The binder covers a mostly helical face of a bacterial DUF86 domain-containing protein, together with an adjoining loop. Small and aromatic side chains make up much of this surface, and charged residues border it.

Target sequence: MPKHKVPLNKEVLQTRISYIEDSLKSLERFKGIPYKEFHSNSDNFRIAFYDLHRALEAVMDIGSHILSRIPGARPASYKDIPPLLEKHKIIPADFATHSLMKMAGYRNRMVHFYGEITEKEIFNIIQEELEDFHTFVAYINAILRNPAKYNMLVD

Starting binder, an 88-residue helical miniprotein: SADKEFLGFLEKYLEKGKGLSGEAKKKAAEEFLDALRERKKKHFSELSEDAKRLFFVLLAIVAFDYEQGDYEDFFEQLAYYVEEVRRL

All structures here are computer models, and every effect on binding is predicted from them rather than measured.

At the start, helix 3 of the binder lays Arg53, Phe56, Val57, Ile61 and Phe64 along the target, from Glu28 and Glu131, past His134, Ala138 and Tyr139, to the loop around Ile91. The binder's Asp65, Gln68, Asp70 and Asp73 gather around target Lys149, while Gln77 and Tyr80 of helix 4 meet target Arg145. Each step makes one mutation in the template, the best-ranked binder up to that point.

Phe64 to Val, in helix 3, makes predicted affinity fall sharply. The phenylalanine ring rests against Ile90, Ile91, Pro92 and Tyr139 of the target, spanning loop and helix. With valine, the binder cannot be placed reliably. Valine is also hydrophobic, but is probably too short to cover this patch. Phe64 stays.

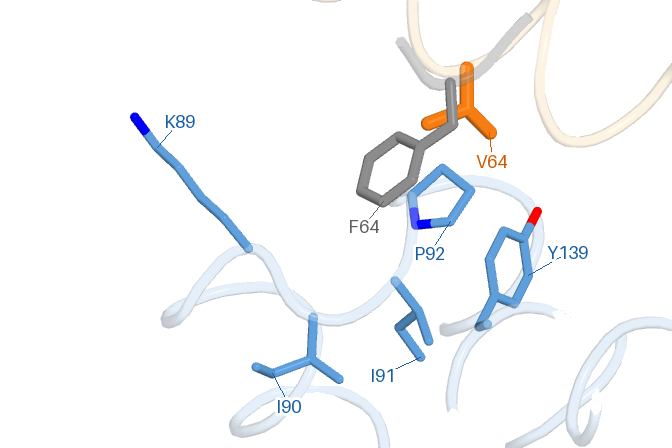
Phe64 (gray) to Val (orange), overlaid on the template's pose, with target Lys89, Ile90, Ile91, Pro92 and Tyr139 in blue. Throughout, dashed lines are the polar contacts of just the one model drawn; the text goes by what most predictions agree on, which may be fewer bonds.

Asp73 to Ser, in helix 4, comes out far ahead in the prediction. Aspartate lies against target Lys149 and forms a salt bridge with it, whereas serine only grazes it. Elsewhere, the binder's Phe64 gains contact with target Lys89. Since the binder already offers Asp65 and Asp70 to Lys149, a third carboxylate may cost more in repulsion and lost hydration than it returns. Ser73 enters the template.

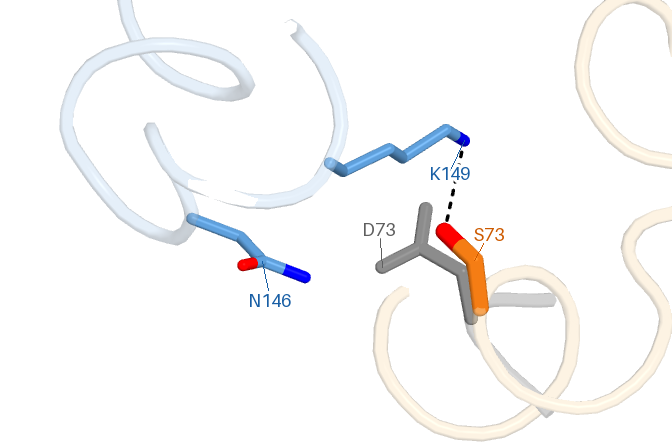
Asp73 to Ser, beside target Asn146 and Lys149.

Gln77 to Ala, one turn along the same helix, ranks far worse. The glutamine amide makes a hydrogen bond to target Arg145, which a methyl group cannot do, and the variant has no dependable pose. That polar contact seems to help hold helix 4 in place, and the template keeps it.

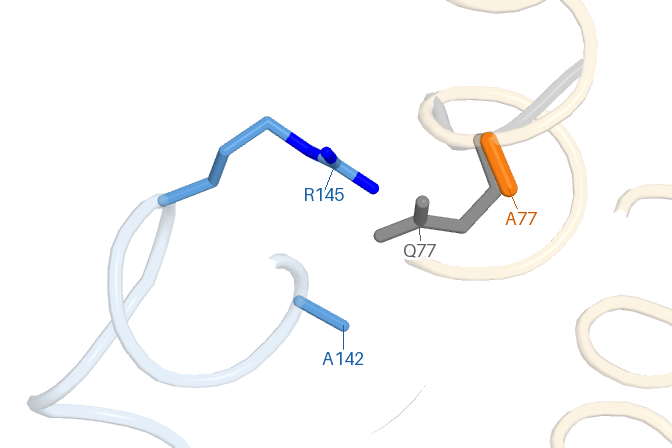
Gln77 to Ala on the template's pose, with target Ala142 and Arg145.

With Glu67 to Ala, in helix 3, predicted affinity falls steeply. Glutamate only brushes target Pro92, and alanine makes no lasting contact with the target. So small a difference at the interface does not explain so large an effect. Glu67 is retained.

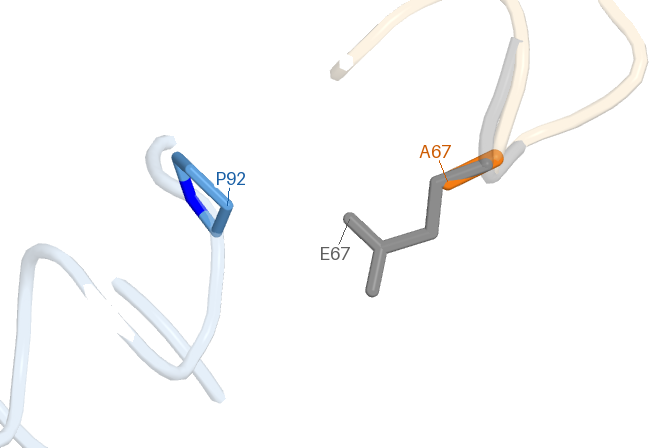
Glu67 to Ala, near target Pro92.

Tyr80 to Arg, in helix 4, comes out far behind in the prediction. Tyrosine lies against target Arg145, and an aromatic ring is a good partner for arginine's long chain and flat tip. The variant yields no trustworthy complex, plausibly because it trades that ring for a second positive charge. The tyrosine remains.

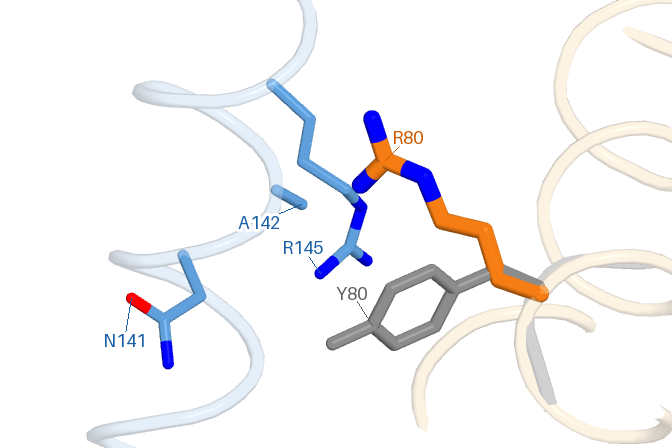
Tyr80 to Arg on the template's pose, with target Asn141, Ala142 and Arg145.

Predicted affinity rises with Phe56 to Ile, in helix 3. Phenylalanine presses against target Glu131, while isoleucine makes only glancing contact with Glu131 and Thr135. The binder's Gln68 also picks up the hydrogen bond to target Lys149 seen in the starting design. A smaller side chain here may let the helix settle more comfortably along its length. Ile56 joins Ser73 in the template.

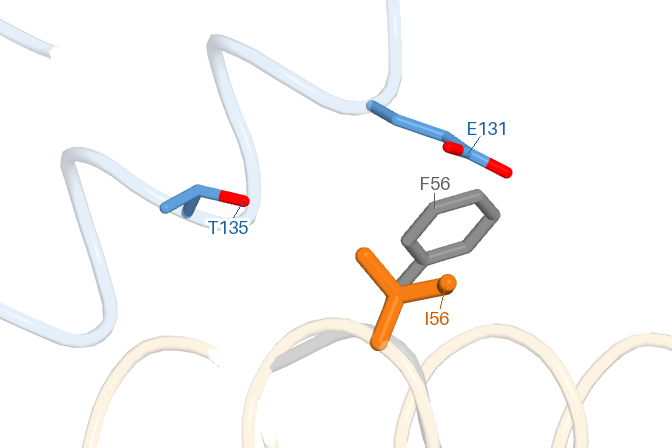
Phe56 to Ile, facing target Glu131 and Thr135.

Asp70 to Gln, in the loop between helices 3 and 4, ranks far worse than the new template. Aspartate forms a salt bridge with target Lys149, and with the longer, neutral glutamine the binder's position becomes uncertain. Unlike the charge at position 73, this one appears to be needed, although aspartate may also help shape the loop.

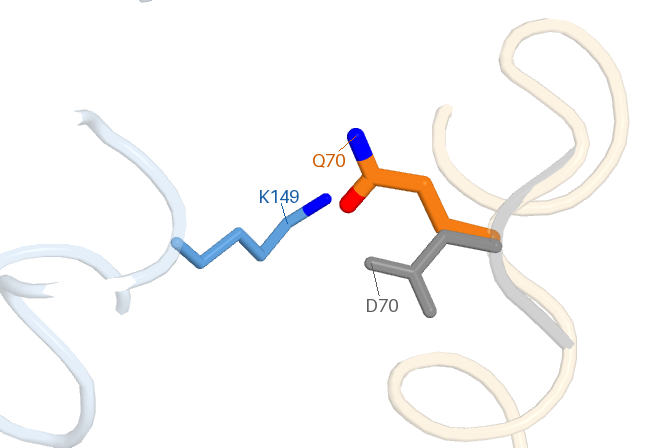
Asp70 to Gln on the template's pose, with target Lys149.

Arg53 to Glu, a charge reversal in helix 3, brings a large fall in predicted affinity. Arginine forms a salt bridge with target Glu28, and both leans on and hydrogen-bonds to target His134. No convincing pose emerges for the variant. Glutamate would offer less reach and set one acid near another, either of which could contribute. The template is unchanged.

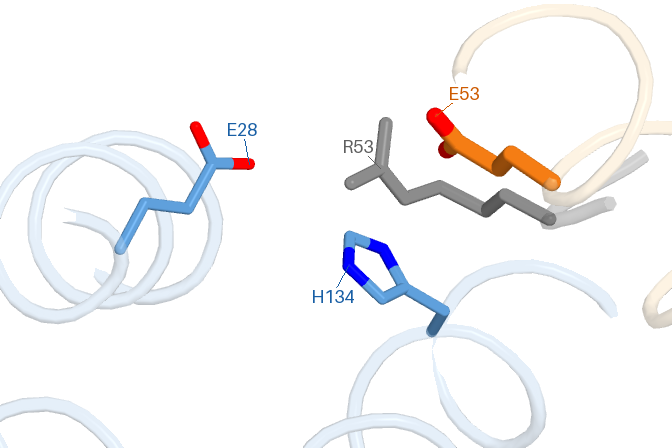
Arg53 to Glu, with target Glu28 and His134.

Asp70 to Ile puts the binder far behind in the prediction. Isoleucine cannot replace the salt bridge to target Lys149, and the binder again lacks a well-defined placement. With a polar and a hydrophobic substitute both faring badly, the likely requirement is aspartate's charge or its fit to the loop.

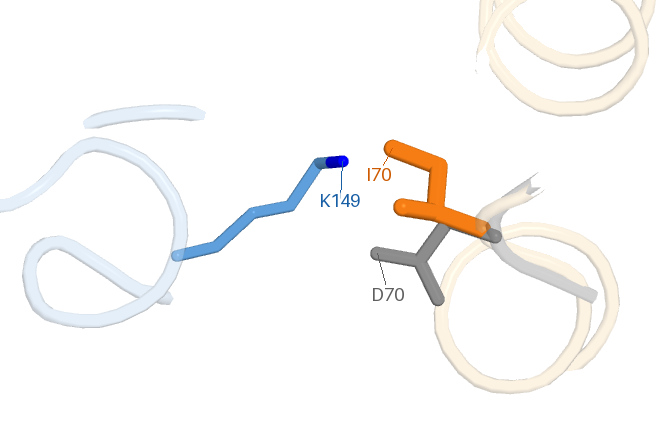
Asp70 to Ile on the template's pose, beside target Lys149.

Gln68 to Glu, near the end of helix 3, ranks much worse. Glutamine hydrogen-bonds to target Lys149, whereas glutamate forms a salt bridge with target Lys89 instead. The new pair may not repay the lost bond, or the cost of another negative charge near the binder's Asp65, Glu67 and Asp70. Gln68 is kept.

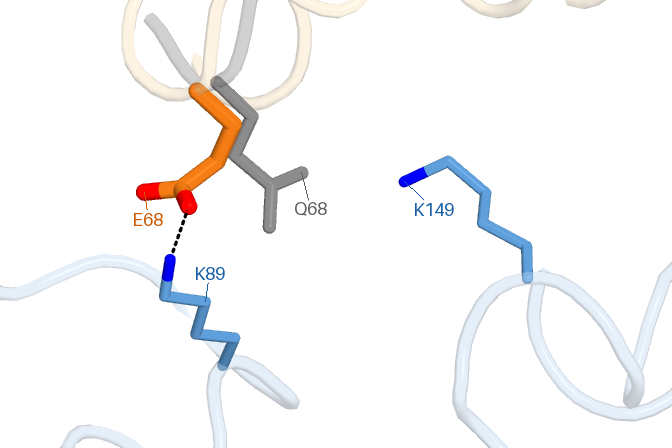
Gln68 to Glu, with target Lys89 and Lys149.

For Arg53 to Gln, predicted affinity falls a long way. Arginine's contacts with target Glu28 and His134 give way to a complex that cannot be modelled with confidence. Because glutamine is neutral, repulsion alone cannot account for both results at this position. Arginine's length, its positive charge or both seem to matter in this template.

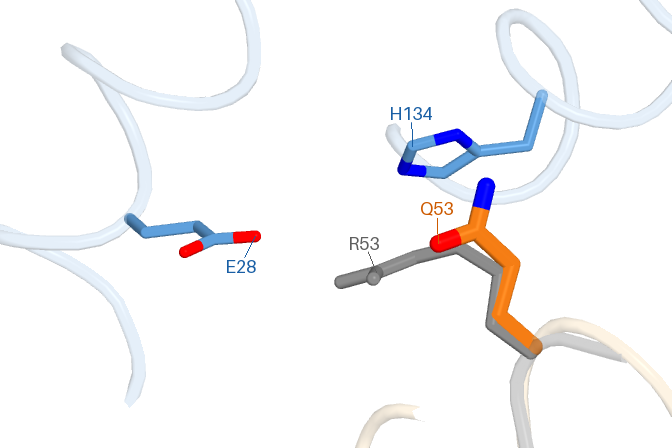
Arg53 to Gln on the template's pose, near target Glu28 and His134.

Phe64 to Arg comes out far behind in the prediction. In the template, the ring touches target Lys89, Ile90, Ile91, Pro92 and Tyr139, while the arginine variant finds no settled pose. Arginine has the length that valine lacks, but brings a charge to a largely nonpolar patch with lysines nearby. Together the two steps suggest that this site needs both bulk and hydrophobicity.

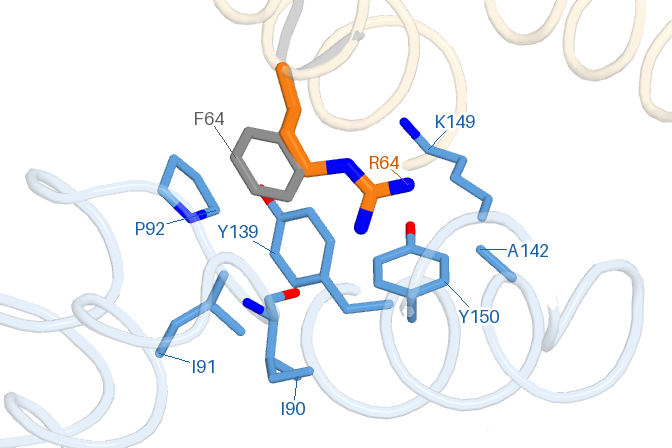
Phe64 to Arg on the template's pose, among target residues including Ile90, Ile91, Pro92, Tyr139 and Lys149.

Lys26 to Gln, in helix 2, leaves predicted affinity about level. Neither side chain makes a persistent contact with the target, which probably explains why removing the charge matters so little. The mutation is not carried forward.

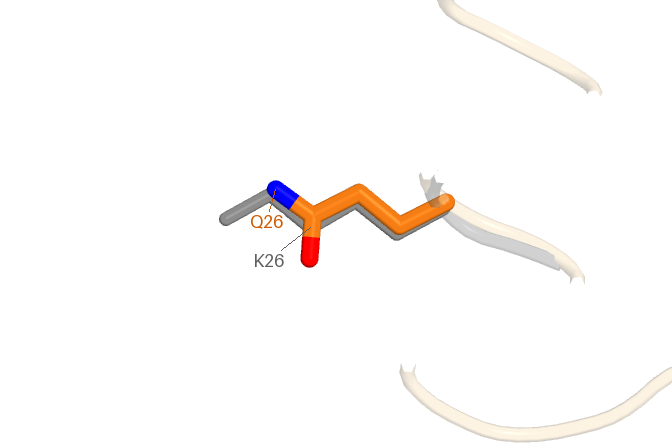
Lys26 to Gln, with no target residue close enough to draw.

Glu83 to Ser, in helix 4, ranks about the same as the template. Although this helix contributes to the interface, neither glutamate nor serine at this position engages the target steadily. The template keeps Glu83.

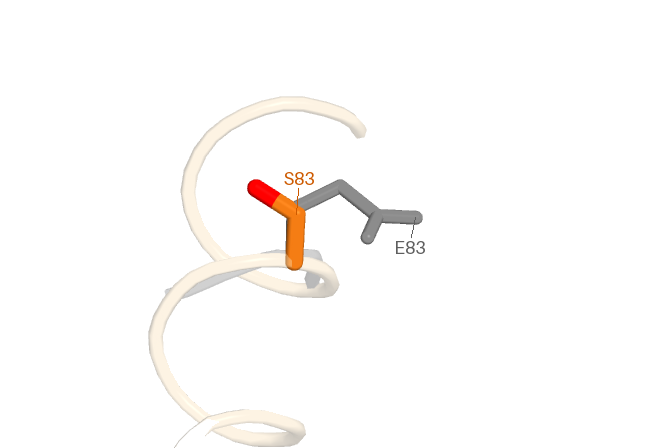
Glu83 to Ser, with no target residue in drawing range.

With Ala60 to Leu, in helix 3, predicted affinity falls heavily. Alanine lightly touches target Thr135 and Tyr139, and the leucine variant has no reliable bound arrangement. A light contact need not mean spare room: the helices probably approach so closely here that a larger side chain wedges them apart. Ala60 stays.

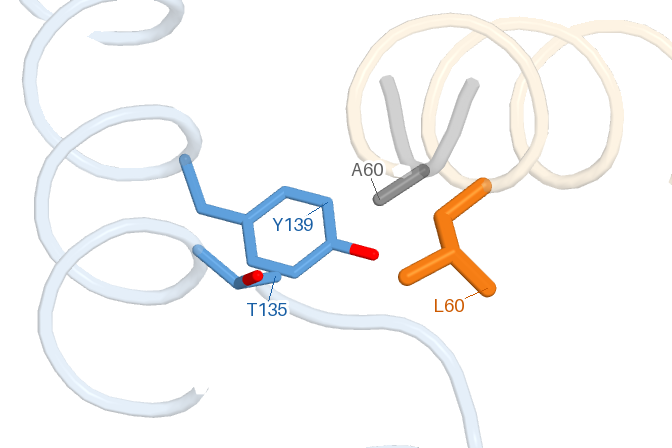
Ala60 to Leu, facing target Thr135 and Tyr139.

Val57 to Phe, also in helix 3, ranks far worse. Valine sits against target His134 and Ala138, and phenylalanine reaches Val137 as well. The surrounding contacts shift. The binder's Lys40 gains a salt bridge to target Glu131 and its Ile56 meets His134, but its Glu49 approaches the like charge of target Glu28. Binder Arg53 loses both its salt bridge and its hydrogen bond, and Ile61 leaves target Ala138. The rigid ring may be hard to accommodate, and it is not adopted.

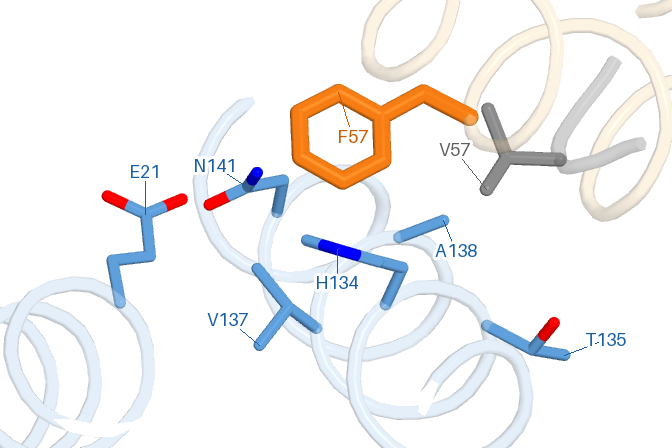
Val57 to Phe, among target residues including His134, Thr135, Val137 and Ala138.

Glu67 to Met comes out far behind in the prediction. Glutamate has only its faint contact with target Pro92, yet the methionine variant cannot be positioned with any certainty. As with alanine, the contacts leave the result unexplained. Both mutations remove a negative charge, so a longer-range electrostatic role is possible.

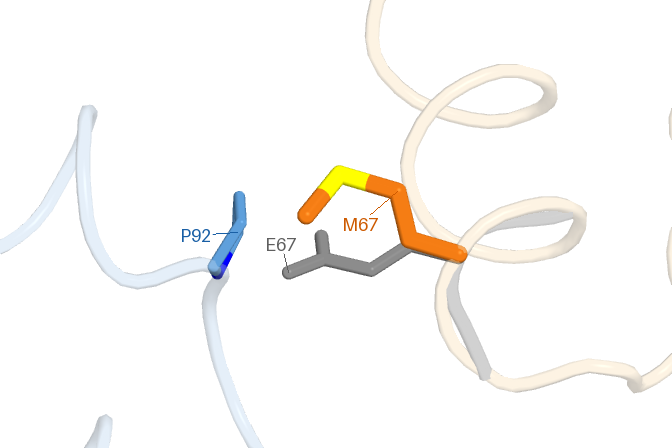
Glu67 to Met on the template's pose, near target Pro92.

With Val57 to Met, predicted affinity rises. Methionine keeps valine's contacts with target His134 and Ala138 and adds Val137. The binder's Lys40 pairs with target Glu131, and its Glu49 comes to rest against target Glu28 despite their like charges. Binder Arg53 loses its salt bridge and hydrogen bond, and Ile61 its contact with Ala138. Phenylalanine causes the same losses, so they cannot by themselves explain the opposite outcomes. More likely, the flexible methionine fits this surface where a broad ring is strained. Met57 enters the template.

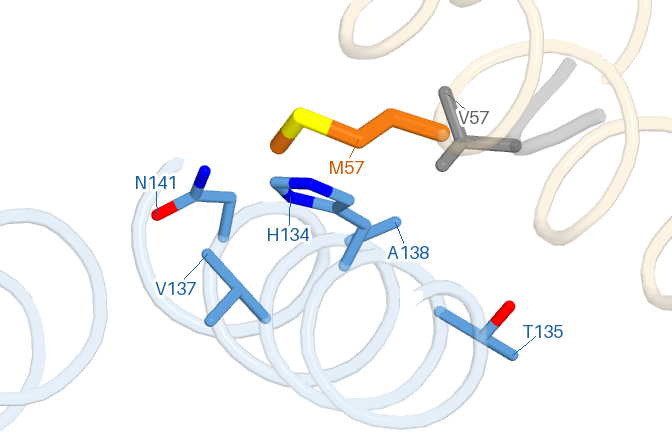
Val57 to Met, with target His134, Thr135, Val137, Ala138 and Asn141.

The best design of the series combines Phe56 to Ile, Val57 to Met and Asp73 to Ser. It ranks far better than the starting binder, and its interface is predicted with confidence.

Final sequence: SADKEFLGFLEKYLEKGKGLSGEAKKKAAEEFLDALRERKKKHFSELSEDAKRLFIMLLAIVAFDYEQGDYESFFEQLAYYVEEVRRL

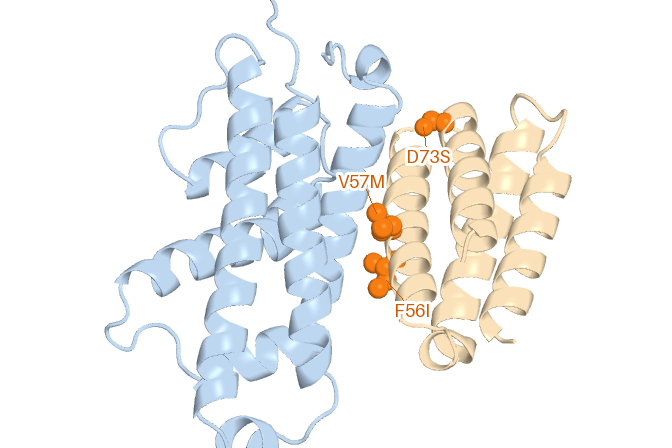
The final complex, with the target pale blue, the binder pale orange and the side chains of Ile56, Met57 and Ser73 as orange spheres.

Against this target, the predictions favor a hydrophobic stripe on helix 3 with each side chain sized to its site. Binder position 64 is best served by a large nonpolar ring that spans target Tyr139 and the loop from Lys89 to Pro92. Position 60 favors a small residue against Thr135 and Tyr139, with Ile61 alongside on target Tyr139 and Ala142. Position 57 favors a long, flexible chain over His134, Val137 and Ala138, and position 56 prefers isoleucine to phenylalanine beside Glu131 and His134.

Around that stripe, the favored binder meets target Lys149 with salt bridges from Asp65 and Asp70 and, in the final model, a hydrogen bond from neutral Ser73. It meets target Arg145 with the amide of Gln77 and the ring of Tyr80. Its Lys40 and Glu49 pair with target Glu131 and Lys31, although no step tests these pairs directly. Arginine is the preferred residue among those tried at position 53, even though it ends up only resting on His134, and Glu67 is favored for reasons the contacts do not reveal.

The predictions argue against a small or charged residue at position 64, added bulk at 60, a rigid ring at 57, a positive charge at 80, and the loss of Asp70 or Gln77. They also disfavor acids at 68 and 73, where a neutral polar side chain ranks far better than one that makes a salt bridge.